# Substitutions in a minibinder against KaiB

The most distinctive residue at this site was an arginine, projecting from a helix beside a largely hydrophobic stretch of loops and strand. It belonged to the target, the circadian clock protein KaiB from Nocardioides sp., and the binder was a 78-residue miniprotein. All structures and binding effects here came from computer prediction, with nothing measured at the bench.

Target sequence: MSTHLFRLFVAGASPRSFRAQQSLEALVAAALPDEREVIEVIDVLERPDLAEEAGVVATPLVVRERPLPTRRVVGDLSDPFRLADALGLDRPLRSISKERPT

Starting binder: MDIEKLSPEEKRDLLNKIVKKYMEEIAKFNPIGEVLAIIYKGFVIEITPTEKGDLRLDLINEDGNPIYTLIKPKKELQ

A model of the two together, with the target as the first chain:
Amino acid sequence: MSTHLFRLFVAGASPRSFRAQQSLEALVAAALPDEREVIEVIDVLERPDLAEEAGVVATPLVVRERPLPTRRVVGDLSDPFRLADALGLDRPLRSISKERPT
Amino acid sequence: MDIEKLSPEEKRDLLNKIVKKYMEEIAKFNPIGEVLAIIYKGFVIEITPTEKGDLRLDLINEDGNPIYTLIKPKKELQ
Repeated sequence: MSTHLFRLFVAGASPRSFRAQQSLEALVAAALPDEREVIEVIDVLERPDLAEEAGVVATPLVVRERPLPTRRVVGDLSDPFRLADALGLDRPLRSISKERPT
Repeated sequence: MDIEKLSPEEKRDLLNKIVKKYMEEIAKFNPIGEVLAIIYKGFVIEITPTEKGDLRLDLINEDGNPIYTLIKPKKELQ
């Protein structure tokens, strides 16, 4: 059973597409360390049908399909705090980063 | 659709139409950074910064190869 489901749309198998995938994977691993999550990477050049069905207008696009409600985020994914906030993952991440061992 | 048979003028018109549609639609998404490609009805435009800070827009065929290029100021895709 999946608790979180993400789709990442990219255009082509390029270094920029790979970096977008790495950014999302790193964020999800940091924000959801004890949860089941799925990240499906879709190349719009290989699957234009899936891009059309999802209404993709630009890449990189991340869609959080689960949990509802759906969230959509577009553009460079290199800022993990903006990405986390946009995907509704920022509360656990911010709590972790603010806790300091003494 | 066989976009490689279009004339250079027709390719330019198509690219500009796609950019216009993107600008009309992008506000409906939650943009958090610069986009790398624009997608419209199966067409793909790759966006690459130039050394001068403009944007190179490449219209891409089904094989991922550029078939037409325009340079636009970054402000036009804000």

That arginine was R16. The binder's first strand paired with the target's V57–T59 loop, while the binder loop just before that strand ran along the target's V73–D76. Each round altered the working design, meaning the best binder so far, and was compared with it.

## The first strand and its approach

Round 1 made E34S and I39L. E34 had shared a backbone hydrogen bond with the target's D76, while I39 had packed on target V44 and V56–T59 and paired with the V57 backbone. The variant ranked far lower and had no reliable pose. Leucine branches differently and may have fitted poorly, though the serine could also have been responsible.

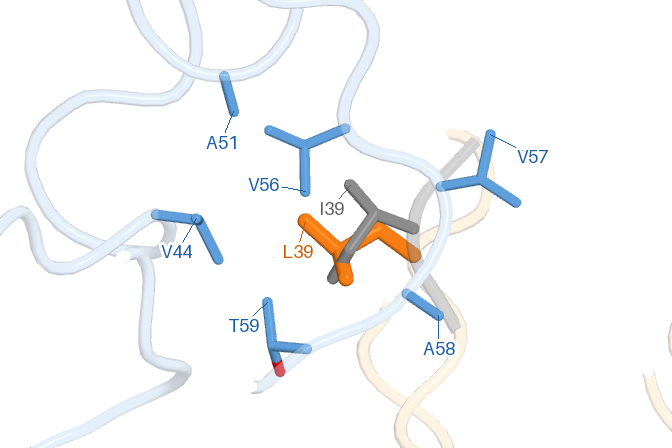
I39L near target V44 and V56–T59, with the old side chain gray, the new one orange and target residues blue. The close-ups each come from a single predicted structure, whose polar contacts are dashed; the description keeps to bonds found in a majority of the models.

In round 2, V35N and A37S replaced a valine resting on target A58 and an alanine paired with the backbone of target T59. The modelled interface deteriorated sharply, and no dependable pose emerged. Both substitutions added polar groups that may have been costly to bury.

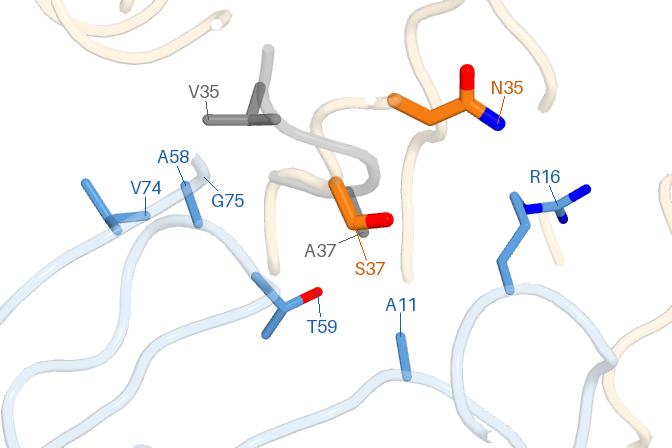
V35N and A37S near target A11, R16, A58 and T59.

Round 3 combined Y22H, E25D and A37N. Y22 had packed on target A58, E25 had grazed V57, and A37 had paired with T59. This design came out far behind in the prediction. H22 moved to target V57, D25 still grazed it, and N37 added packing on A11 and another hydrogen bond to T59. Binder E46 gained a salt bridge with target R16, but binder I26 left target V74. The extra polar contacts apparently did not compensate.

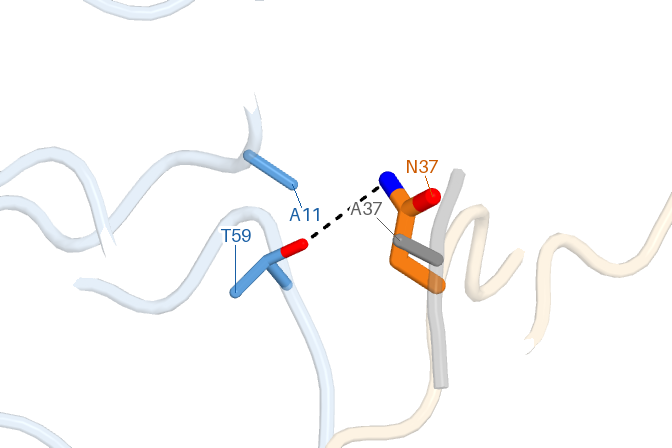
A37N beside target A11 and T59.

E34Y and I39A, in round 4, revisited the backbone partner of target D76 and the isoleucine against the target's V56–T59 loop. The variant was predicted to bind far more weakly. Y34 found no steady partner, A39 only brushed target V44 and L45, and binder I32 traded its hydrogen bond to target R82 for one to D76. Alanine was probably too small to replace the isoleucine's packing.

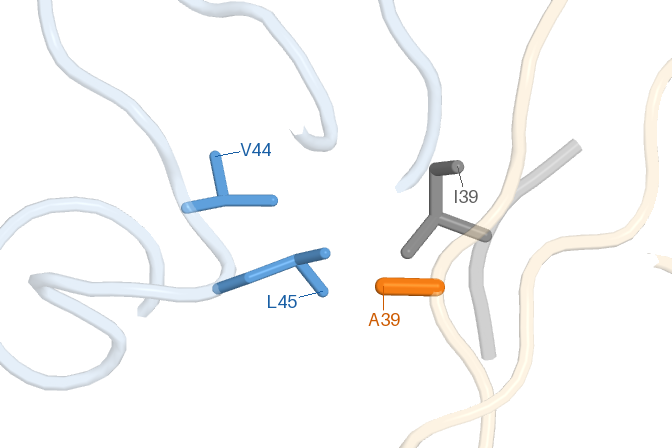
I39A near target V44 and L45, with the old binder overlaid on the new pose.

Round 5 tried V35L and L36M. V35 had touched target A58, and L36 had packed on R16 and P60 while pairing with T59. The result ranked much lower. M36 reached further, to target V10 and S17, and L35 gained a backbone hydrogen bond to R16. However, the pose shifted, and binder Y22, I26 and F29 each lost a contact, suggesting that the longer side chains displaced their neighbours.

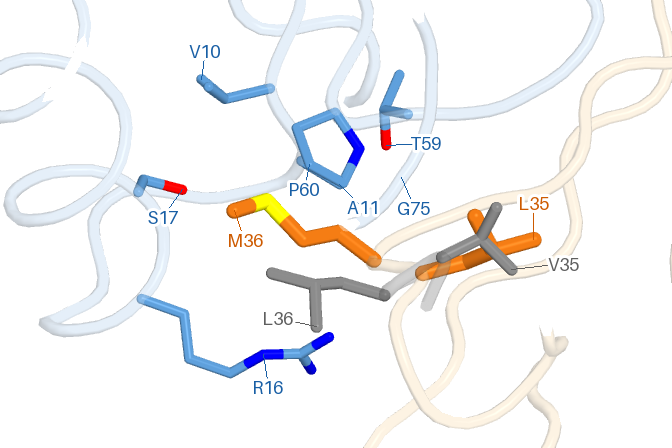
V35L and L36M among target V10, R16, S17, T59 and P60.

## The first helix and the connecting loop

Round 6 brought E25R, F29K and P31V. E25 and P31 had only skimmed target V57 and V74 respectively, whereas F29 had packed on V57, L61, R72 and V74. The design came out ahead in the prediction, and all three substitutions entered the working design. K29 made no steady contact, but R25 and Y22 now packed on target V57, V31 on V74, and N30 on R72. Binder I39 lost target A58. Removing proline may have let the loop settle, although no substitution was tested alone.

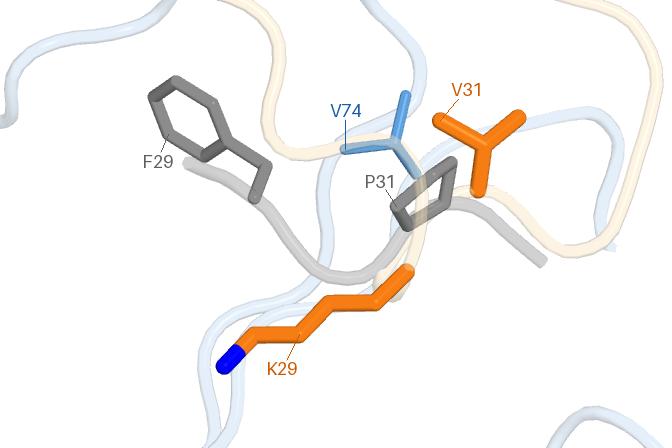
F29K and P31V near target V74, with the old binder overlaid on the new pose.

Round 7 introduced I32D and A37V. I32 had packed on target V73, R82 and L83, with backbone hydrogen bonds to V74 and R82, and A37 had paired with T59. Predicted binding was far weaker. The binder adopted another pose, with D32 lacking steady contacts and V37 pairing with target R72 and V74. A charge at a hydrophobic patch, or added bulk at 37, could have upset the original arrangement.

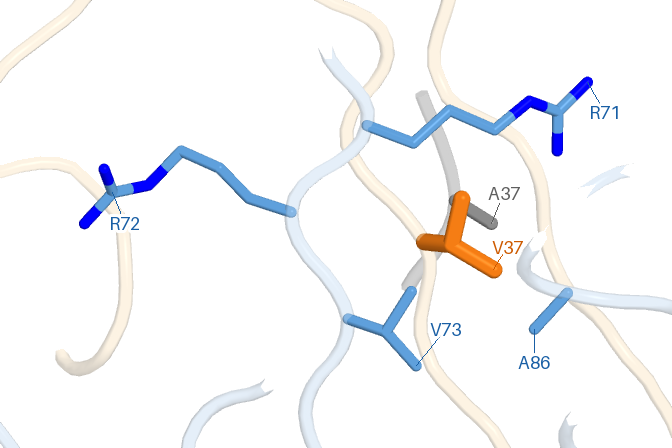
A37V near target R71, R72, V73 and A86, with the old binder overlaid on the new pose.

R25L and I38F followed in round 8, replacing the arginine on target V57 and an isoleucine in light contact with V57 and A58. The modelled interface deteriorated greatly. F38 packed on target A58, but L25 only grazed A58 and V74, and binder Y22 and I26 lost their packing. Despite gains elsewhere, the helix seemed to have slipped from its seat.

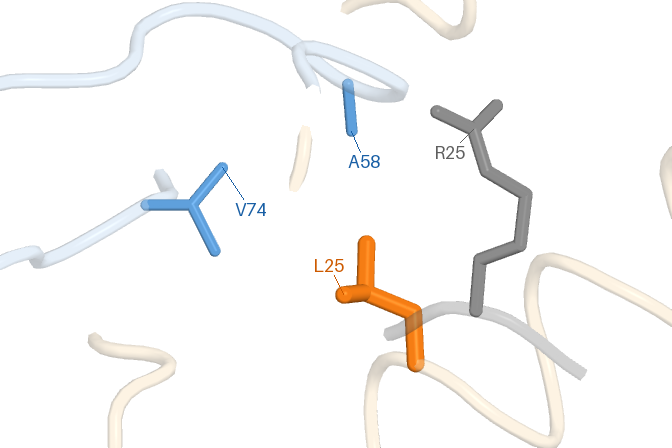
R25L near target A58 and V74, with the old binder overlaid on the new pose.

## The loop and both strands

Round 9 made V35M, L36Y and I47S. V35 had rested on target A58, L36 on R16 and P60, and the I47 backbone had hydrogen-bonded to R16. The variant ranked far lower. M35 additionally touched target V74, Y36 added a hydrogen bond to D76, and S47 kept the R16 bond. Binder I26 and N30 lost their packing on target V74 and R72, so methionine may have crowded the loop, or serine may have loosened the fold.

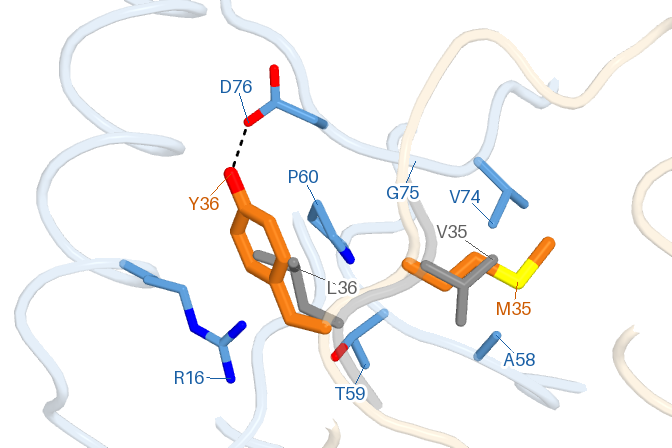
V35M and L36Y among target R16, A58, P60, V74 and D76.

In round 10, V31F, I32L and E34R changed the residues contacting target V74, the V73/R82/L83 patch and D76, respectively. The design fell far behind in the prediction and could not be placed with confidence. Altering three nearby residues may have distorted the loop's backbone pairing.

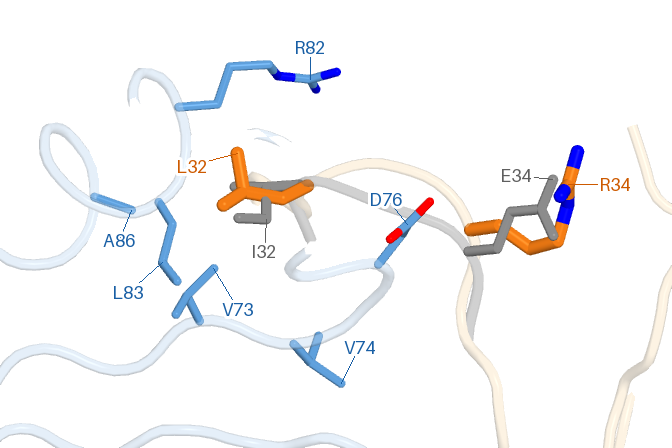
I32L and E34R near target V73, V74, D76, R82 and L83.

Round 11 combined Y22L, I47W and G64V. Y22 had packed on target V57 and A58, I47 had bonded to R16, and G64 had brushed L45. This variant was predicted to bind much more weakly, with its placement uncertain. Glycine permits backbone angles that valine disfavors, making loop strain one possible cause.

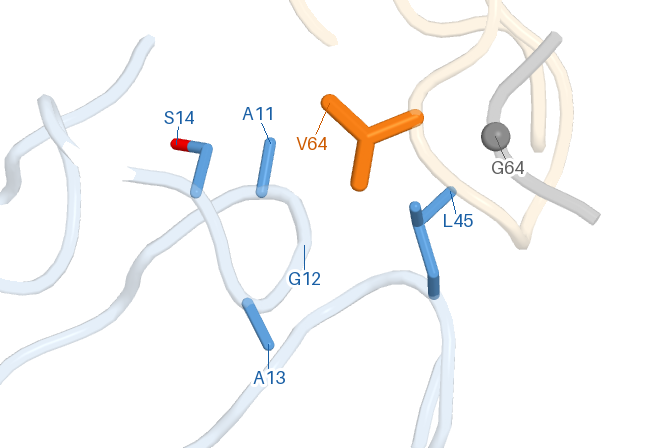
G64V near target A11–S14 and L45.

For round 12, the substitutions were I32V, I39R and E46D. The isoleucines had covered the hydrophobic patches around target V73 and V57, while E46 had lightly touched A11 and R16. The design ranked far lower, without a credible pose. Putting a charged arginine among the target's valines was a plausible liability.

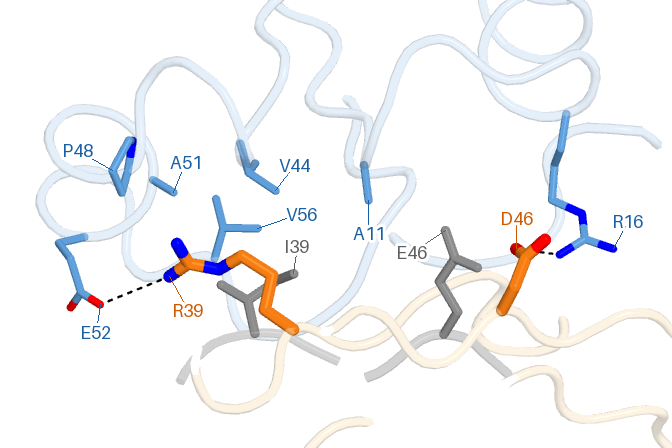
I39R and E46D near target A11, R16, V44 and V56.

Round 13 tested E34L, L36I and I38Y, where the old residues had bonded to target D76, packed on R16 and P60, and grazed V57 and A58, respectively. The modelled interface deteriorated severely. No trustworthy pose remained, so contacts could not explain which substitution mattered.

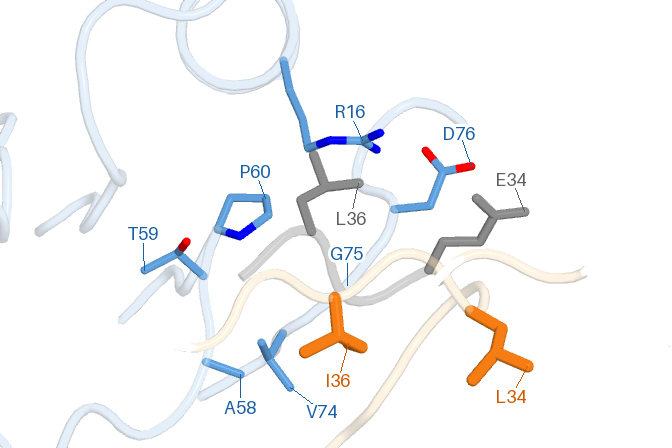
E34L and L36I near target R16, T59, P60 and D76.

## Contacts across the site

Y22F and I32F made up round 14. Y22 had lain against target V57 and A58, and I32 against V73, R82 and L83. The pair came out far behind in the prediction, with no settled pose. A rigid ring might not have suited the space isoleucine occupied.

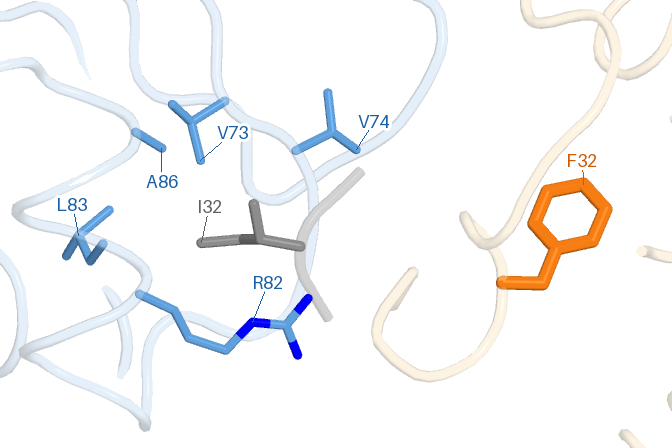
I32F near target V73, V74, R82, L83 and A86, with the variant overlaid on the earlier pose.

Round 15 paired Y22F, again at target V57 and A58, with I47W, whose backbone had bonded to R16. The ranking was far lower and the pose unresolved. Each substitution had appeared in an earlier weak variant, so the missing hydroxyl and the bulky tryptophan both remained suspects.

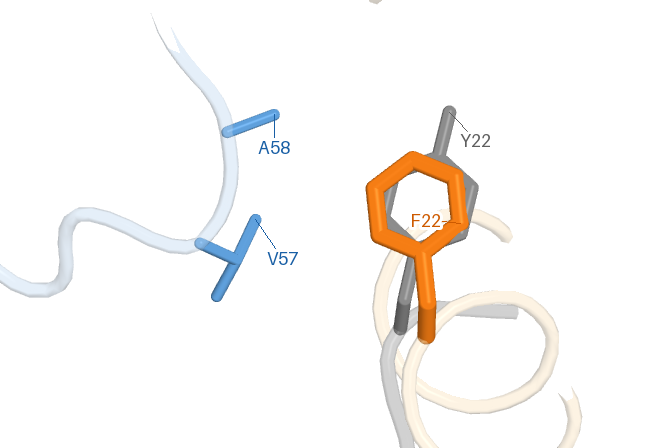
Y22F beside target V57 and A58.

Round 16 made E34D and L36Y. E34 had paired with the backbone of target D76, while L36 had packed on R16 and P60 and paired with T59. The variant was predicted to bind more tightly and became the working design. D34 and Y36 preserved those contacts, and Y36 added packing and a hydrogen bond at D76, plus a backbone hydrogen bond to R16. Tyrosine plausibly suited the spot by offering both a ring and a hydroxyl. Given round 9, though, any benefit depended on the accompanying substitutions.

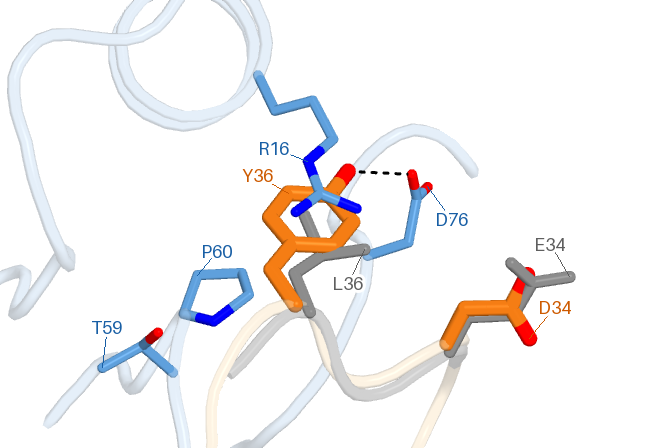
E34D and L36Y beside target R16, T59, P60 and D76.

In round 17, I32W and A37W replaced the residue on the target's V73/R82/L83 patch and the backbone partner of T59. The modelled interface deteriorated drastically, leaving no convincing pose. Two tryptophans probably demanded more room than the paired backbones allowed.

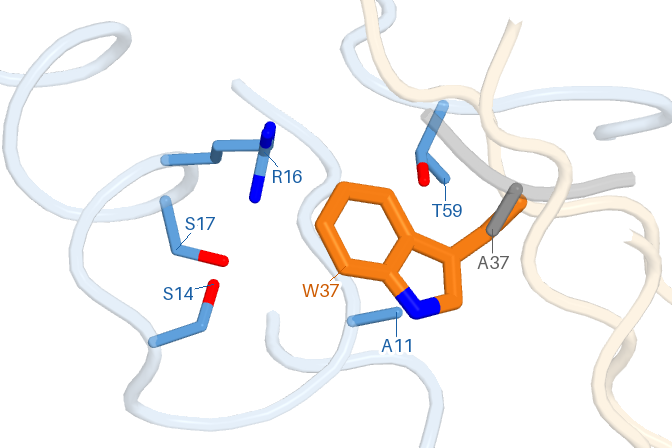
A37W near target A11, S14, R16, S17 and T59.

Round 18 combined two reversions, V31P and D34E, with A37V. The old residues had contacted target V74, D76 and T59, respectively. The design ranked far lower. In a different pose, P31 had no steady partner, E34 formed a salt bridge with target R72, and V37 paired with R72 and V74. Round 7 had shown the same V37 pairing, hinting that valine encouraged this alternative arrangement.

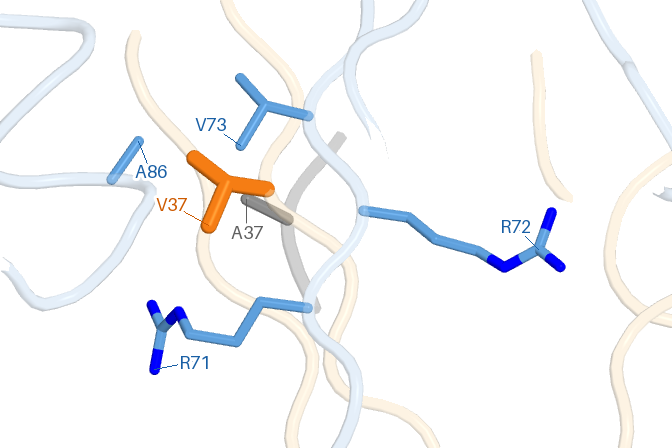
A37V near target R71, R72, V73 and A86, with the old binder overlaid on the new pose.

## The complete interface

The best design came from round 16 and carried E25R, F29K, P31V, E34D and L36Y. It ranked far higher than the starting binder, with a confidently predicted interface.

Final binder: MDIEKLSPEEKRDLLNKIVKKYMERIAKKNVIGDVYAIIYKGFVIEITPTEKGDLRLDLINEDGNPIYTLIKPKKELQ

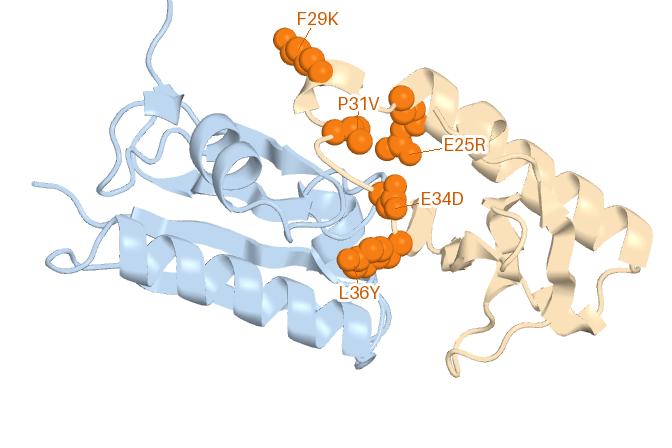
The final complex, with the target pale blue, the binder pale orange and side chains differing from the start as orange spheres.

The predictions favored backbone pairing along two target segments: binder 30, 32 and 34 with V74 and D76, and binder 36, 37 and 39 with T59 and V57. They favored isoleucine at 32 against target V73, R82 and L83, isoleucine at 39 against V44 and V57–T59, and a small alanine at 37. Tyrosine at 36, together with aspartate at 34, offered packing and hydrogen bonding around target R16, P60 and D76. Around this core, the preferred binder had Y22 and R25 on target V57, compact valines at 31 and 35 on V74 and A58, and the I47 backbone bonded to R16.

The predictions argued against charge or altered shape at 32 and 39, anything larger than alanine at 37, and new contacts gained by displacing the binder's helix or loop. Since substitutions always came in groups, these preferences for individual positions remained inferences.